# Mutating a minibinder against a blue copper protein

The target is a bacterial blue (type 1) copper domain-containing protein.

Target sequence: MGKLRMLAAAGALVLAACSSTPAPQEVRVEATEFAFGPATIEVTAGLPVTLTLANVGSVEHDLTVQEIPLAERSAAEGPMEGHTMSPEAEQAQLHVAAPAGQPAELTFTPTQPGTYEFACSVPGHKEAGMIGTLVVRP

Starting binder sequence: GDSREERRERRRRRHRLWRRAQRDFRIDMAALMEQMERQERRGELPPARLRRNLLVAAIFIKKFLQDYQQFRAEEAADAQ

In silico complex, binder last:
């Protein structure tokens, strides 16, 4: 009976070691009517990012970045079915859309340090204040 | 030369876009007004925030008027 407990402890240590792989950078951006919070997010170049767009508002919002250098394996994804795409969203290298009151995620790996604008592409919303800055650090 | 069917398609598209603009304006304005009402009830509507909300409303009104002007201009062009 003591041997079974020792085997369980050893197994737990092995699982902990396997889970020590670096976690992606997690960032959360809230969309409200009509703002992003926070309006500035910082990530490190070369590390994967999981961005959650949390739409806590009553209308649809998205988050777009028109041009940003990404690792080749890093696909920018947004909702495909039933989603109306503006021309700006269709051309964006990063795009994620969240229906009213629901979150959405995208995963990407930025490769070039710099500052990149993100905005809501729903017509009128960027002008209303739905704009922010993605800072990619070295 | 455009055909009668091409003119009907442009008319249908023009009216579809105008109906979408009206829907979008109503949805955005209703959401803004509801947010402003919540802020007022909570005592969270200082002059700076009220000023911001009014500027947002003006942006939506301006966009709506631009959409209407575009609808009327395309309507007039098809009548020529």
């Amino acid at each position: 009976m003591g041997k079974l407990r020792m085997l369980a402890a050893a197994g737990a240590l092995v699982l902990a070691a396997c889970s020590s792989t670096p976690a992606p950078q997690e960032v959360r951006v809230e969309a409200t009517e009509f703002a992003f919070g926070p309006a500035t997010i910082e990530v490190t170049a070369g590390l994967p990012v999981t961005l959650t767009l949390a739409n806590v508002g009553s209308v649809e919002h998205d988050l777009t970045v028109q041009e940003i250098p990404l690792a080749e394996r890093s696909a920018a994804e947004g909702p495909m079915e039933g989603h109306t795409m503006s021309p700006e969203a269709e051309q964006a290298q990063l795009h994620v859309a969240a229906p009213a009151g629901q979150p959405a995620e995208l995963t990407f790996t930025p490769t070039q340090p710099g500052t990149y604008e993100f905005a809501c592409s729903v017509p009128g919303h960027k002008e209303a204040g739905m704009i922010g800055t993605l800072v990619v650090r070295p | 030369g455009d055909s009668r069917e091409e003119r009907r398609e442009r008319r249908r598209r023009r009216h579809r876009l105008w109906r979408r603009a009206q829907r979008d304006f109503r949805i955005d304005m209703a959401a803004l007004m509801e947010q402003m009402e919540r802020q007022e009830r909570r005592g969270e509507l200082p002059p700076a925030r009220l000023r911001r909300n009014l500027l947002v409303a003006a942006i939506f009104i301006k966009k709506f008027l631009q959409d209407y002007q575009q609808f009327r201009a395309e309507e007039a062009a098809d009548a020529q």

All structures here are computed, and every effect on binding is predicted from those models rather than measured.

## 1. R12->A and R52->Q

The starting binder is our first reference, the design a mutant has to beat. Its R12 has no stable contact with the target, and its R52 grazes target A128 and G129. What happens without these arginines?

Result: The predicted effect is negative, so the reference stays. Neither replacement keeps a hold on the target. The light contacts of R52 may matter, as may the lost positive charge.

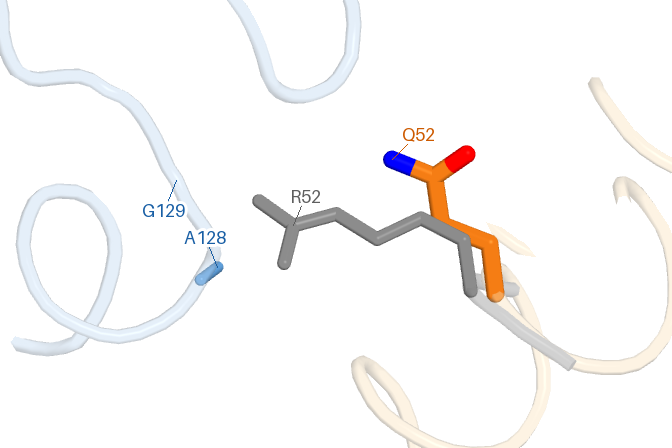
R52->Q with target A128 and G129, showing the old side chain in gray, the new one in orange and target residues in blue. Throughout, dashed lines are the polar contacts of just the one model drawn; a bond that most other predictions lack is treated as absent in the text.

## 2. I27->A and V56->Y

On the binder's first helix, I27 rests against target V59. On its second, V56 meets target F34 and A128. What if one shrinks and the other grows?

Result: The predicted effect is strongly negative, and no reliable complex emerges. Alanine may give up hydrophobic contact, or tyrosine may crowd the interface.

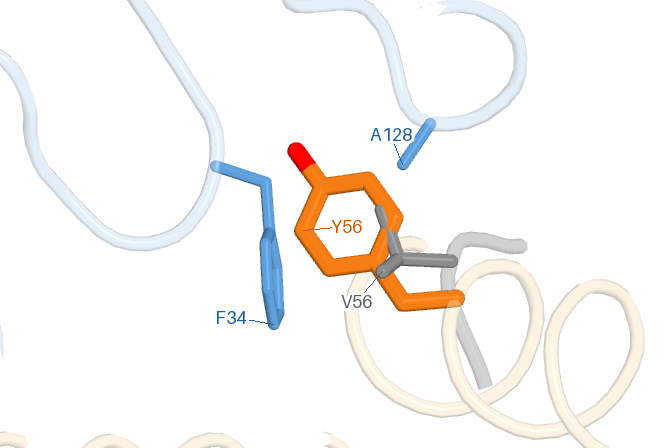
V56->Y with target F34 and A128.

## 3. D28->R and F60->D

Binder D28 lies against target F34 and H125, hydrogen bonding to the histidine. Binder F60 touches the same pair and target A128. How do a charge reversal and a new acid fare?

Result: This pair has a large negative predicted effect, leaving the binder's placement uncertain. Burying aspartate in place of a nonpolar ring is probably costly, though the long arginine could also interfere.

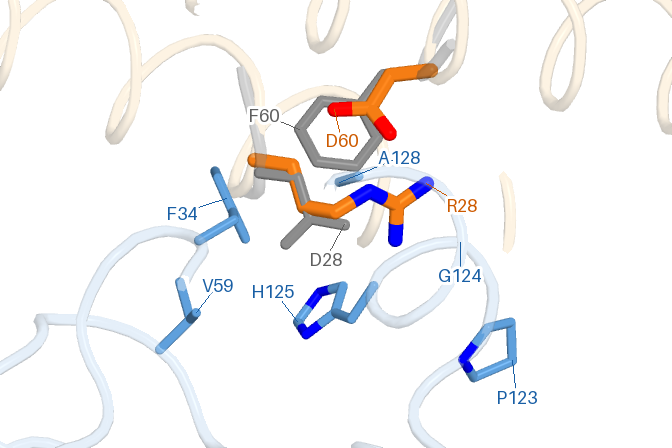
D28->R and F60->D overlaid on the reference pose, with target F34, V59, P123, G124, H125 and A128.

## 4. I27->M and F60->Y

What about gentler changes to binder I27, next to target V59, and binder F60, next to target F34, H125 and A128?

Result: The predicted effect is sharply negative, with no dependable binding mode. Tyrosine's hydroxyl may be hard to bury, but its effect cannot be separated from methionine's.

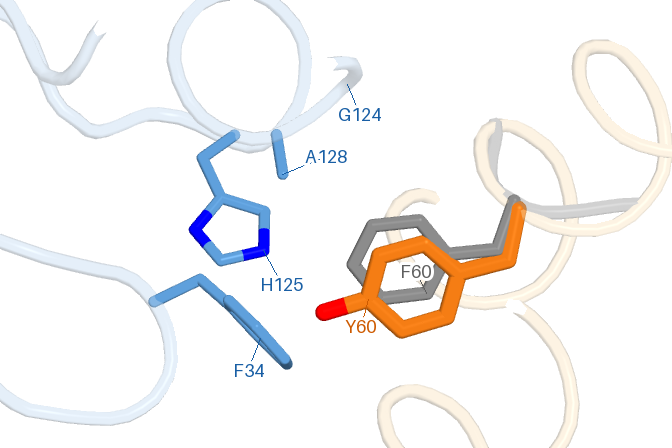
F60->Y overlaid on the reference pose, with target F34, G124, H125 and A128.

## 5. Q35->F and I59->Q

Binder Q35 touches target E33 and hydrogen bonds to its backbone, while binder I59 leans on target E127. What if the two trade polar and nonpolar character?

Result: The trade is predicted to have a negative effect. Binder F35 only brushes target A128, Q59 meets target G124, and D28 loses target F34. The missing hydrogen bond may contribute, as may poorer packing.

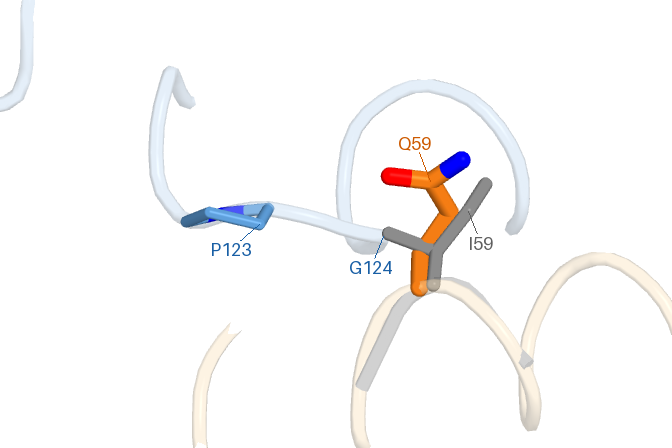
I59->Q with target P123 and G124, the old binder overlaid on the new pose.

## 6. D28->Y and F60->Q

Binder D28 and F60 both contact target F34 and H125. Can the aromatic ring move from position 60 to position 28?

Result: The predicted effect is heavily negative, and the binder cannot be placed with confidence. Glutamine is probably too polar to replace F60, and tyrosine may be too bulky at 28.

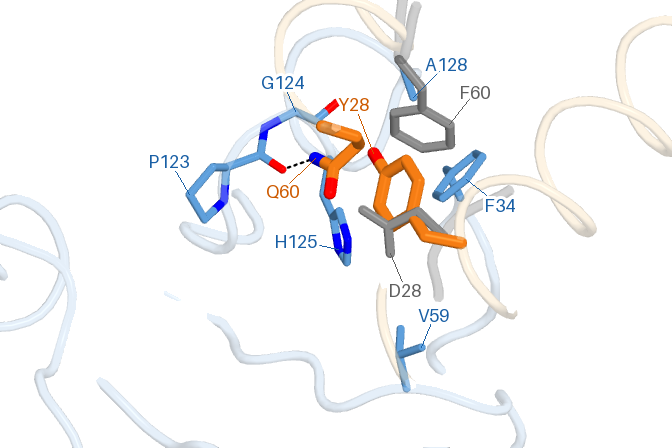
D28->Y and F60->Q with target F34, V59, P123, G124, H125 and A128.

## 7. L32->Y and Q35->S

Binder L32 sits against target F34, about a helical turn from where Q35 bonds to target E33. What do tyrosine and serine do here?

Result: The predicted effect is about neutral, and the reference is kept. The binder shifts, with Y32 reaching target F34 and A128 and S35 making no lasting contact. Gains and losses around the interface may cancel, and the bond to target E33 looks dispensable.

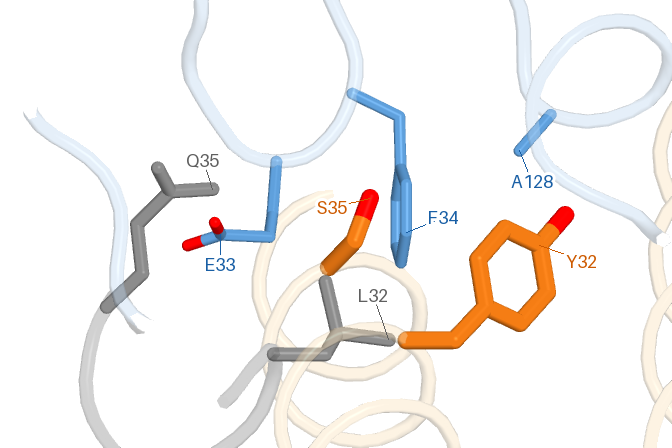
L32->Y and Q35->S with target E33, F34 and A128.

## 8. L32->M and K63->I

Binder L32 contacts target F34, and binder K63 lies along target P123. How do a flexible methionine and a branched isoleucine compare?

Result: Together they have a negative predicted effect. M32 keeps target F34, but I63 only skims target P123 and G124. Although binder F60 gains target G124, isoleucine may lack lysine's useful reach.

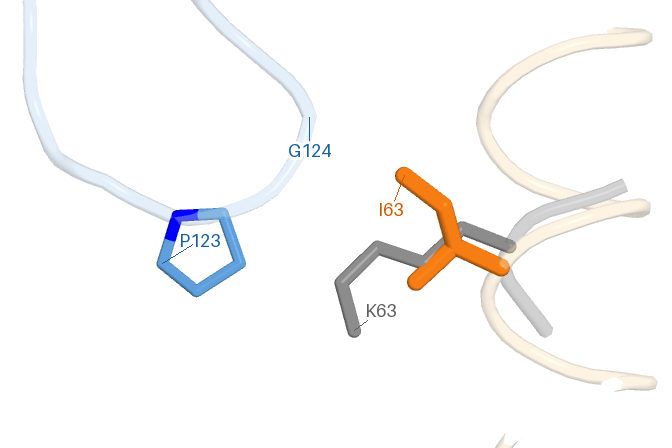
K63->I with target P123 and G124.

## 9. I27->F and R52->K

Binder I27 meets target V59, while binder R52 lightly touches target A128 and G129. What if both change shape but keep their chemical class?

Result: The predicted effect comes out negative. F27 hardly engages target V59, and K52 just grazes target A128, though binder F60 gains target G124. The flat ring may fit the valine less well than isoleucine does.

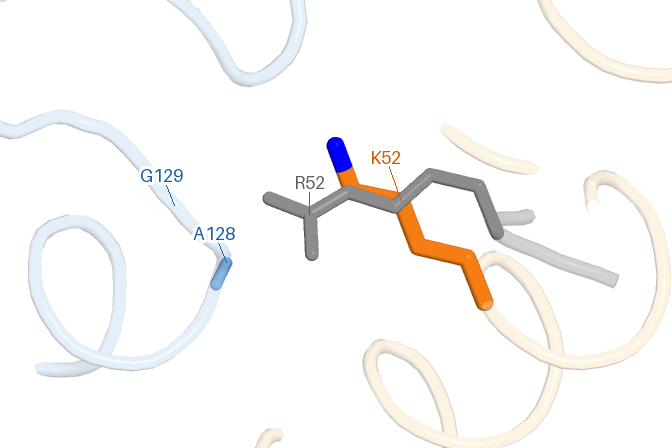
R52->K with target A128 and G129.

## 10. R52->F and F60->H

Binder R52 skims target A128 and G129, and binder F60 covers target F34, H125 and A128. What does a new ring at each position do?

Result: A large negative effect is predicted, with no trustworthy complex to inspect. Histidine is more polar than phenylalanine and may suit this patch poorly, although F52 could share the blame.

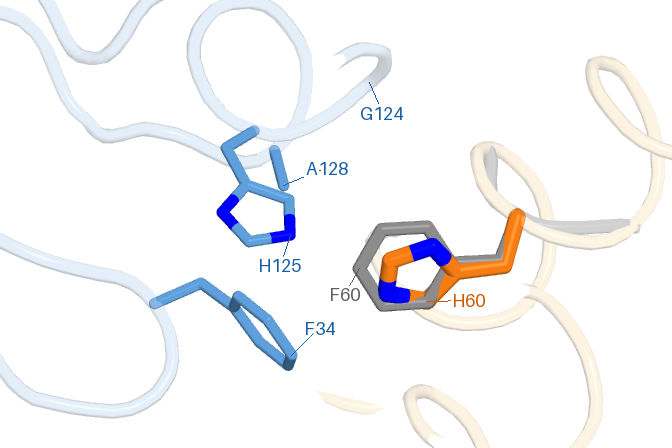
F60->H overlaid on the reference pose, with target F34, G124, H125 and A128.

## 11. D28->L and L65->I

Binder D28 touches target F34 and hydrogen bonds to target H125, while binder L65 has no regular target partner. What follows when the acid becomes leucine and L65 becomes its isomer?

Result: The predicted effect is strongly positive, and this mutant, with both mutations, becomes the reference. L28 nestles against target F34, V59 and H125, while I65 stays out of contact.

The binder also shifts. Its D24, I27 and A31 gain target V59, S58 and F34 respectively. A31 leaves target E33, L32 leaves target F34, and Q35 loses its bond to target E33. Leucine probably suits this largely nonpolar patch because it covers it without the cost of stripping water from a charge. That makes position 28 the likelier source of the gain, though neither mutation is tested alone.

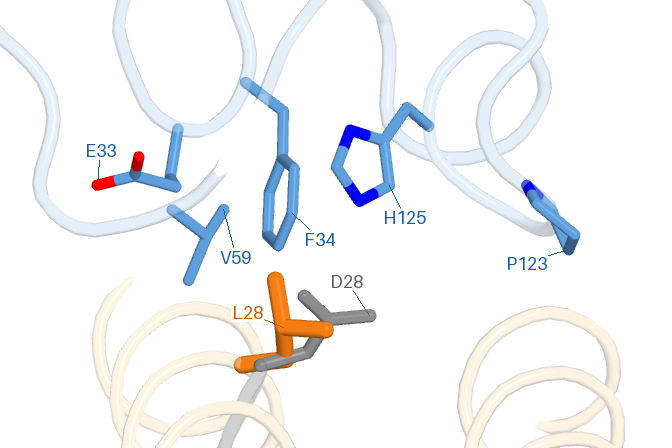
D28->L with target E33, F34, V59, P123 and H125.

## 12. F60->L and I61->T

In the new reference, F60 contacts target F34, G124 and H125, and its neighbor I61 has no consistent target contact. Can leucine and threonine stand in?

Result: The predicted effect is roughly neutral, so neither is carried forward. L60 only brushes target F34 and P123, and T61 stays off the target. New contacts from binder A31 to target E33 and binder K63 to target P123 may offset the smaller side chain.

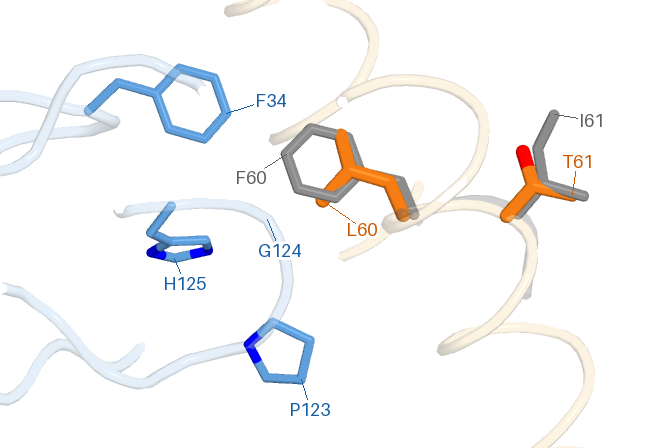
F60->L and I61->T with target F34, P123, G124 and H125.

## 13. L55->A and F60->Y

Binder L55 makes no lasting target contact, while F60 presses on target F34, G124 and H125. What if the leucine is trimmed and the ring gains a hydroxyl?

Result: The predicted effect is strongly negative. Y60 keeps the same partners and A55 has none, so the contacts do not explain it. A buried hydroxyl or looser packing within the binder might.

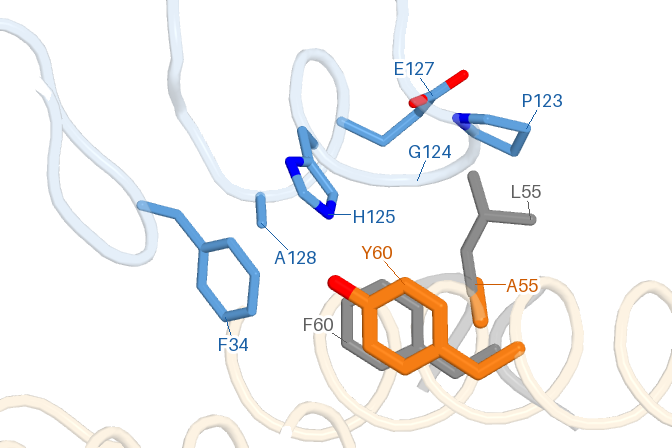
F60->Y and L55->A with target F34, P123, G124, H125, E127 and A128.

## 14. V56->T and F60->V

Binder V56 now rests on target E127 and A128, and F60 on target F34, G124 and H125. How do two small, branched replacements perform?

Result: Their predicted effect is very negative, and no convincing arrangement appears. Threonine adds polarity to a packing position, while valine may be too short to reach where phenylalanine and leucine can.

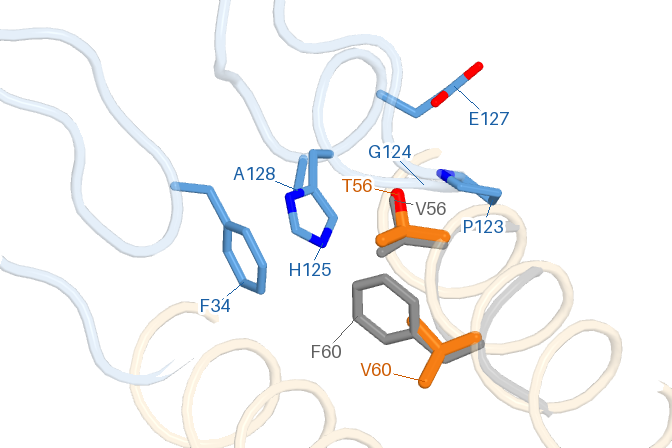
V56->T and F60->V overlaid on the reference pose, with target F34, P123, G124, H125, E127 and A128.

## 15. A31->E and Q35->F

Binder A31 touches target F34, and binder Q35 now hydrogen bonds to the backbone of target A128. What happens when both grow?

Result: The predicted effect is steeply negative, with the binding mode unresolved. Glutamate may be repelled by nearby target E33, and a phenylalanine side chain cannot supply the hydrogen bond.

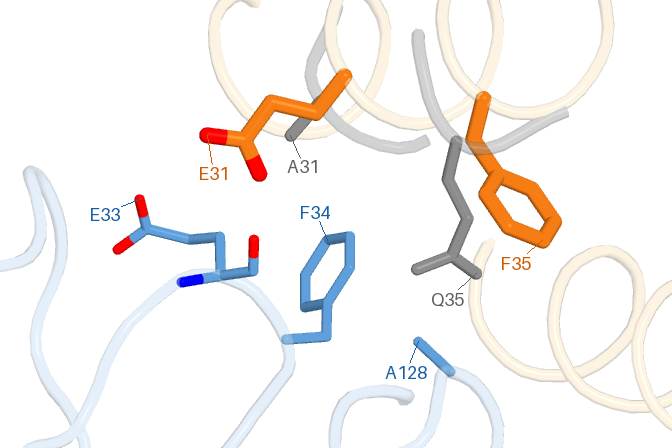
A31->E and Q35->F overlaid on the reference pose, with target E33, F34 and A128.

## 16. L28->I and V56->D

Binder L28 contacts target F34, V59 and H125, and binder V56 contacts target E127 and A128. What do an isomer and an acid change?

Result: This mutant has a large negative predicted effect and yields no reliable placement. Aspartate beside target E127 suggests charge repulsion, though isoleucine's different branching could matter too.

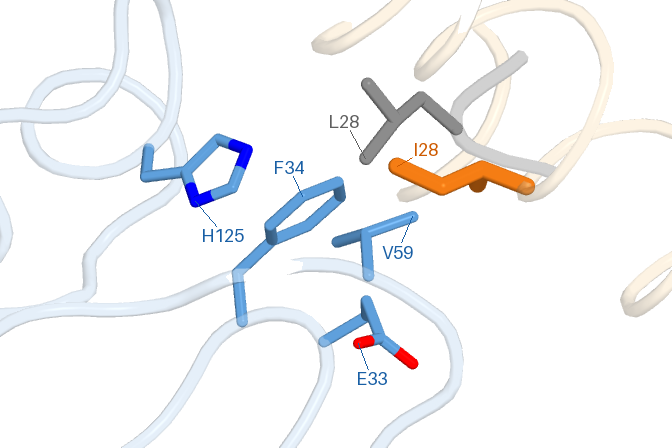
L28->I with target E33, F34, V59 and H125.

## 17. A21->R and R26->P

Neither A21 nor R26, both on the binder's first helix, keeps any contact with the target. What do arginine and proline bring?

Result: The predicted effect is positive, and both mutations enter the reference. R21 forms a salt bridge with target E60 and a hydrogen bond to the backbone of target G82, while binder K63 picks up target P123. The long, positive arginine plausibly adds an anchor beyond the hydrophobic patch. P26 has no target partner, but proline can bend a helix, so it may play a part.

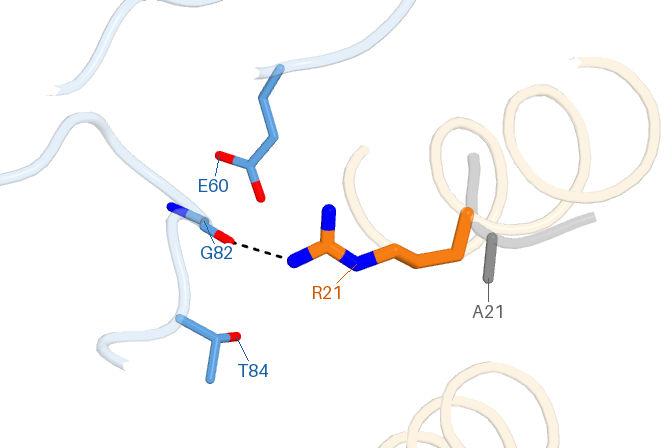
A21->R with target E60, G82 and T84.

## 18. A31->E and R52->G

In this reference, A31 lies against target F34 and R52 against target E127. What if one gains an acid and the other loses its side chain?

Result: A strongly negative effect is predicted. E31 still touches target F34 but sits close to the like charge of target E33. G52 makes no stable contact, and binder I27 loses target S58 and V59. Repulsion would fit both E31 mutants, although glycine may also loosen the second helix.

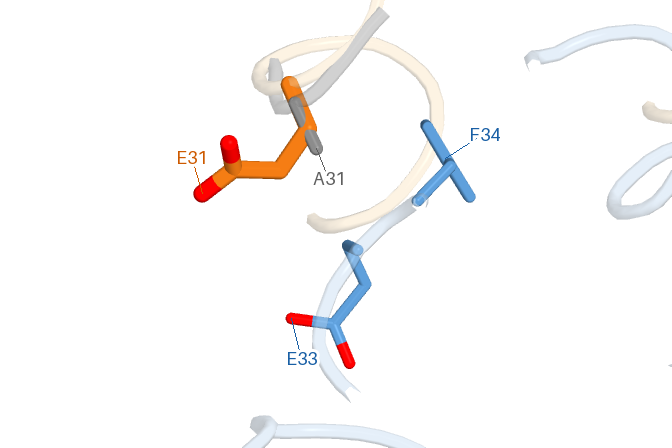
A31->E with target E33 and F34.

## 19. L28->D and A31->L

Binder L28 now touches target F34 and V59, and binder A31 touches target F34. What if aspartate returns to 28 and leucine goes to 31?

Result: The predicted effect is heavily negative. D28 regains its hydrogen bond to target H125, and L31 meets target E33 and S58. The binder shifts, breaking R21's links to target E60 and G82 and a salt bridge from binder R16 to target E81. The restored charge, the added bulk or both probably displace the helix.

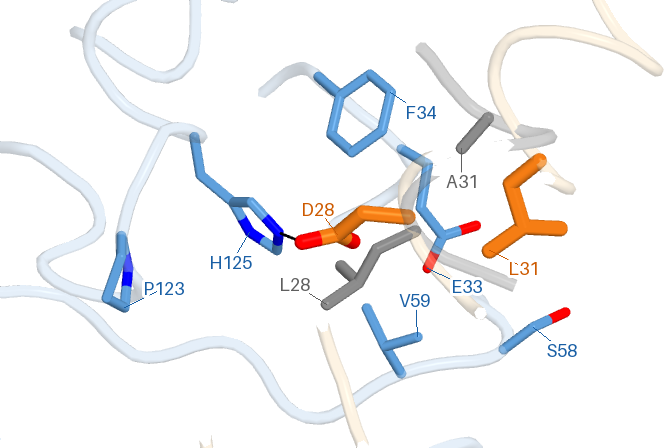
L28->D and A31->L with target E33, F34, S58, V59, P123 and H125.

## The final design

Mutant 17 is the best overall, with a large predicted improvement over the start. It carries A21->R, R26->P, D28->L and L65->I, and its interface is modelled with confidence.

Final sequence: GDSREERRERRRRRHRLWRRRQRDFPILMAALMEQMERQERRGELPPARLRRNLLVAAIFIKKFIQDYQQFRAEEAADAQ

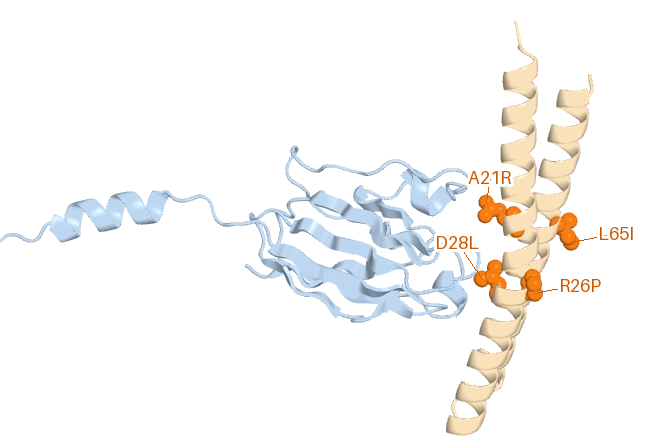
The whole final complex, with the target in pale blue, the binder in pale orange and side chains that differ from the start as orange spheres.

## What this target wants

The predictions favor a nonpolar center over target F34, V59 and H125, built from binder I27, L28, a small A31 and F60. Position 60 appears to need a sizable, fully hydrophobic side chain, with leucine the only tolerated substitute among those tried. Binder R52, V56, I59 and K63 extend the packing along target P123, G124, E127 and A128.

Around that center, the models favor long, positive side chains facing acids: binder R21 with target E60, and binder R16 with target E81. Binder Q35 adds a hydrogen bond to the target backbone.

Because the mutations come in pairs, warnings about single residues remain inferences. The predictions argue against acids at binder positions 28, 31 and 56, polar or small residues at 60, and probably extra bulk at 31 and 56.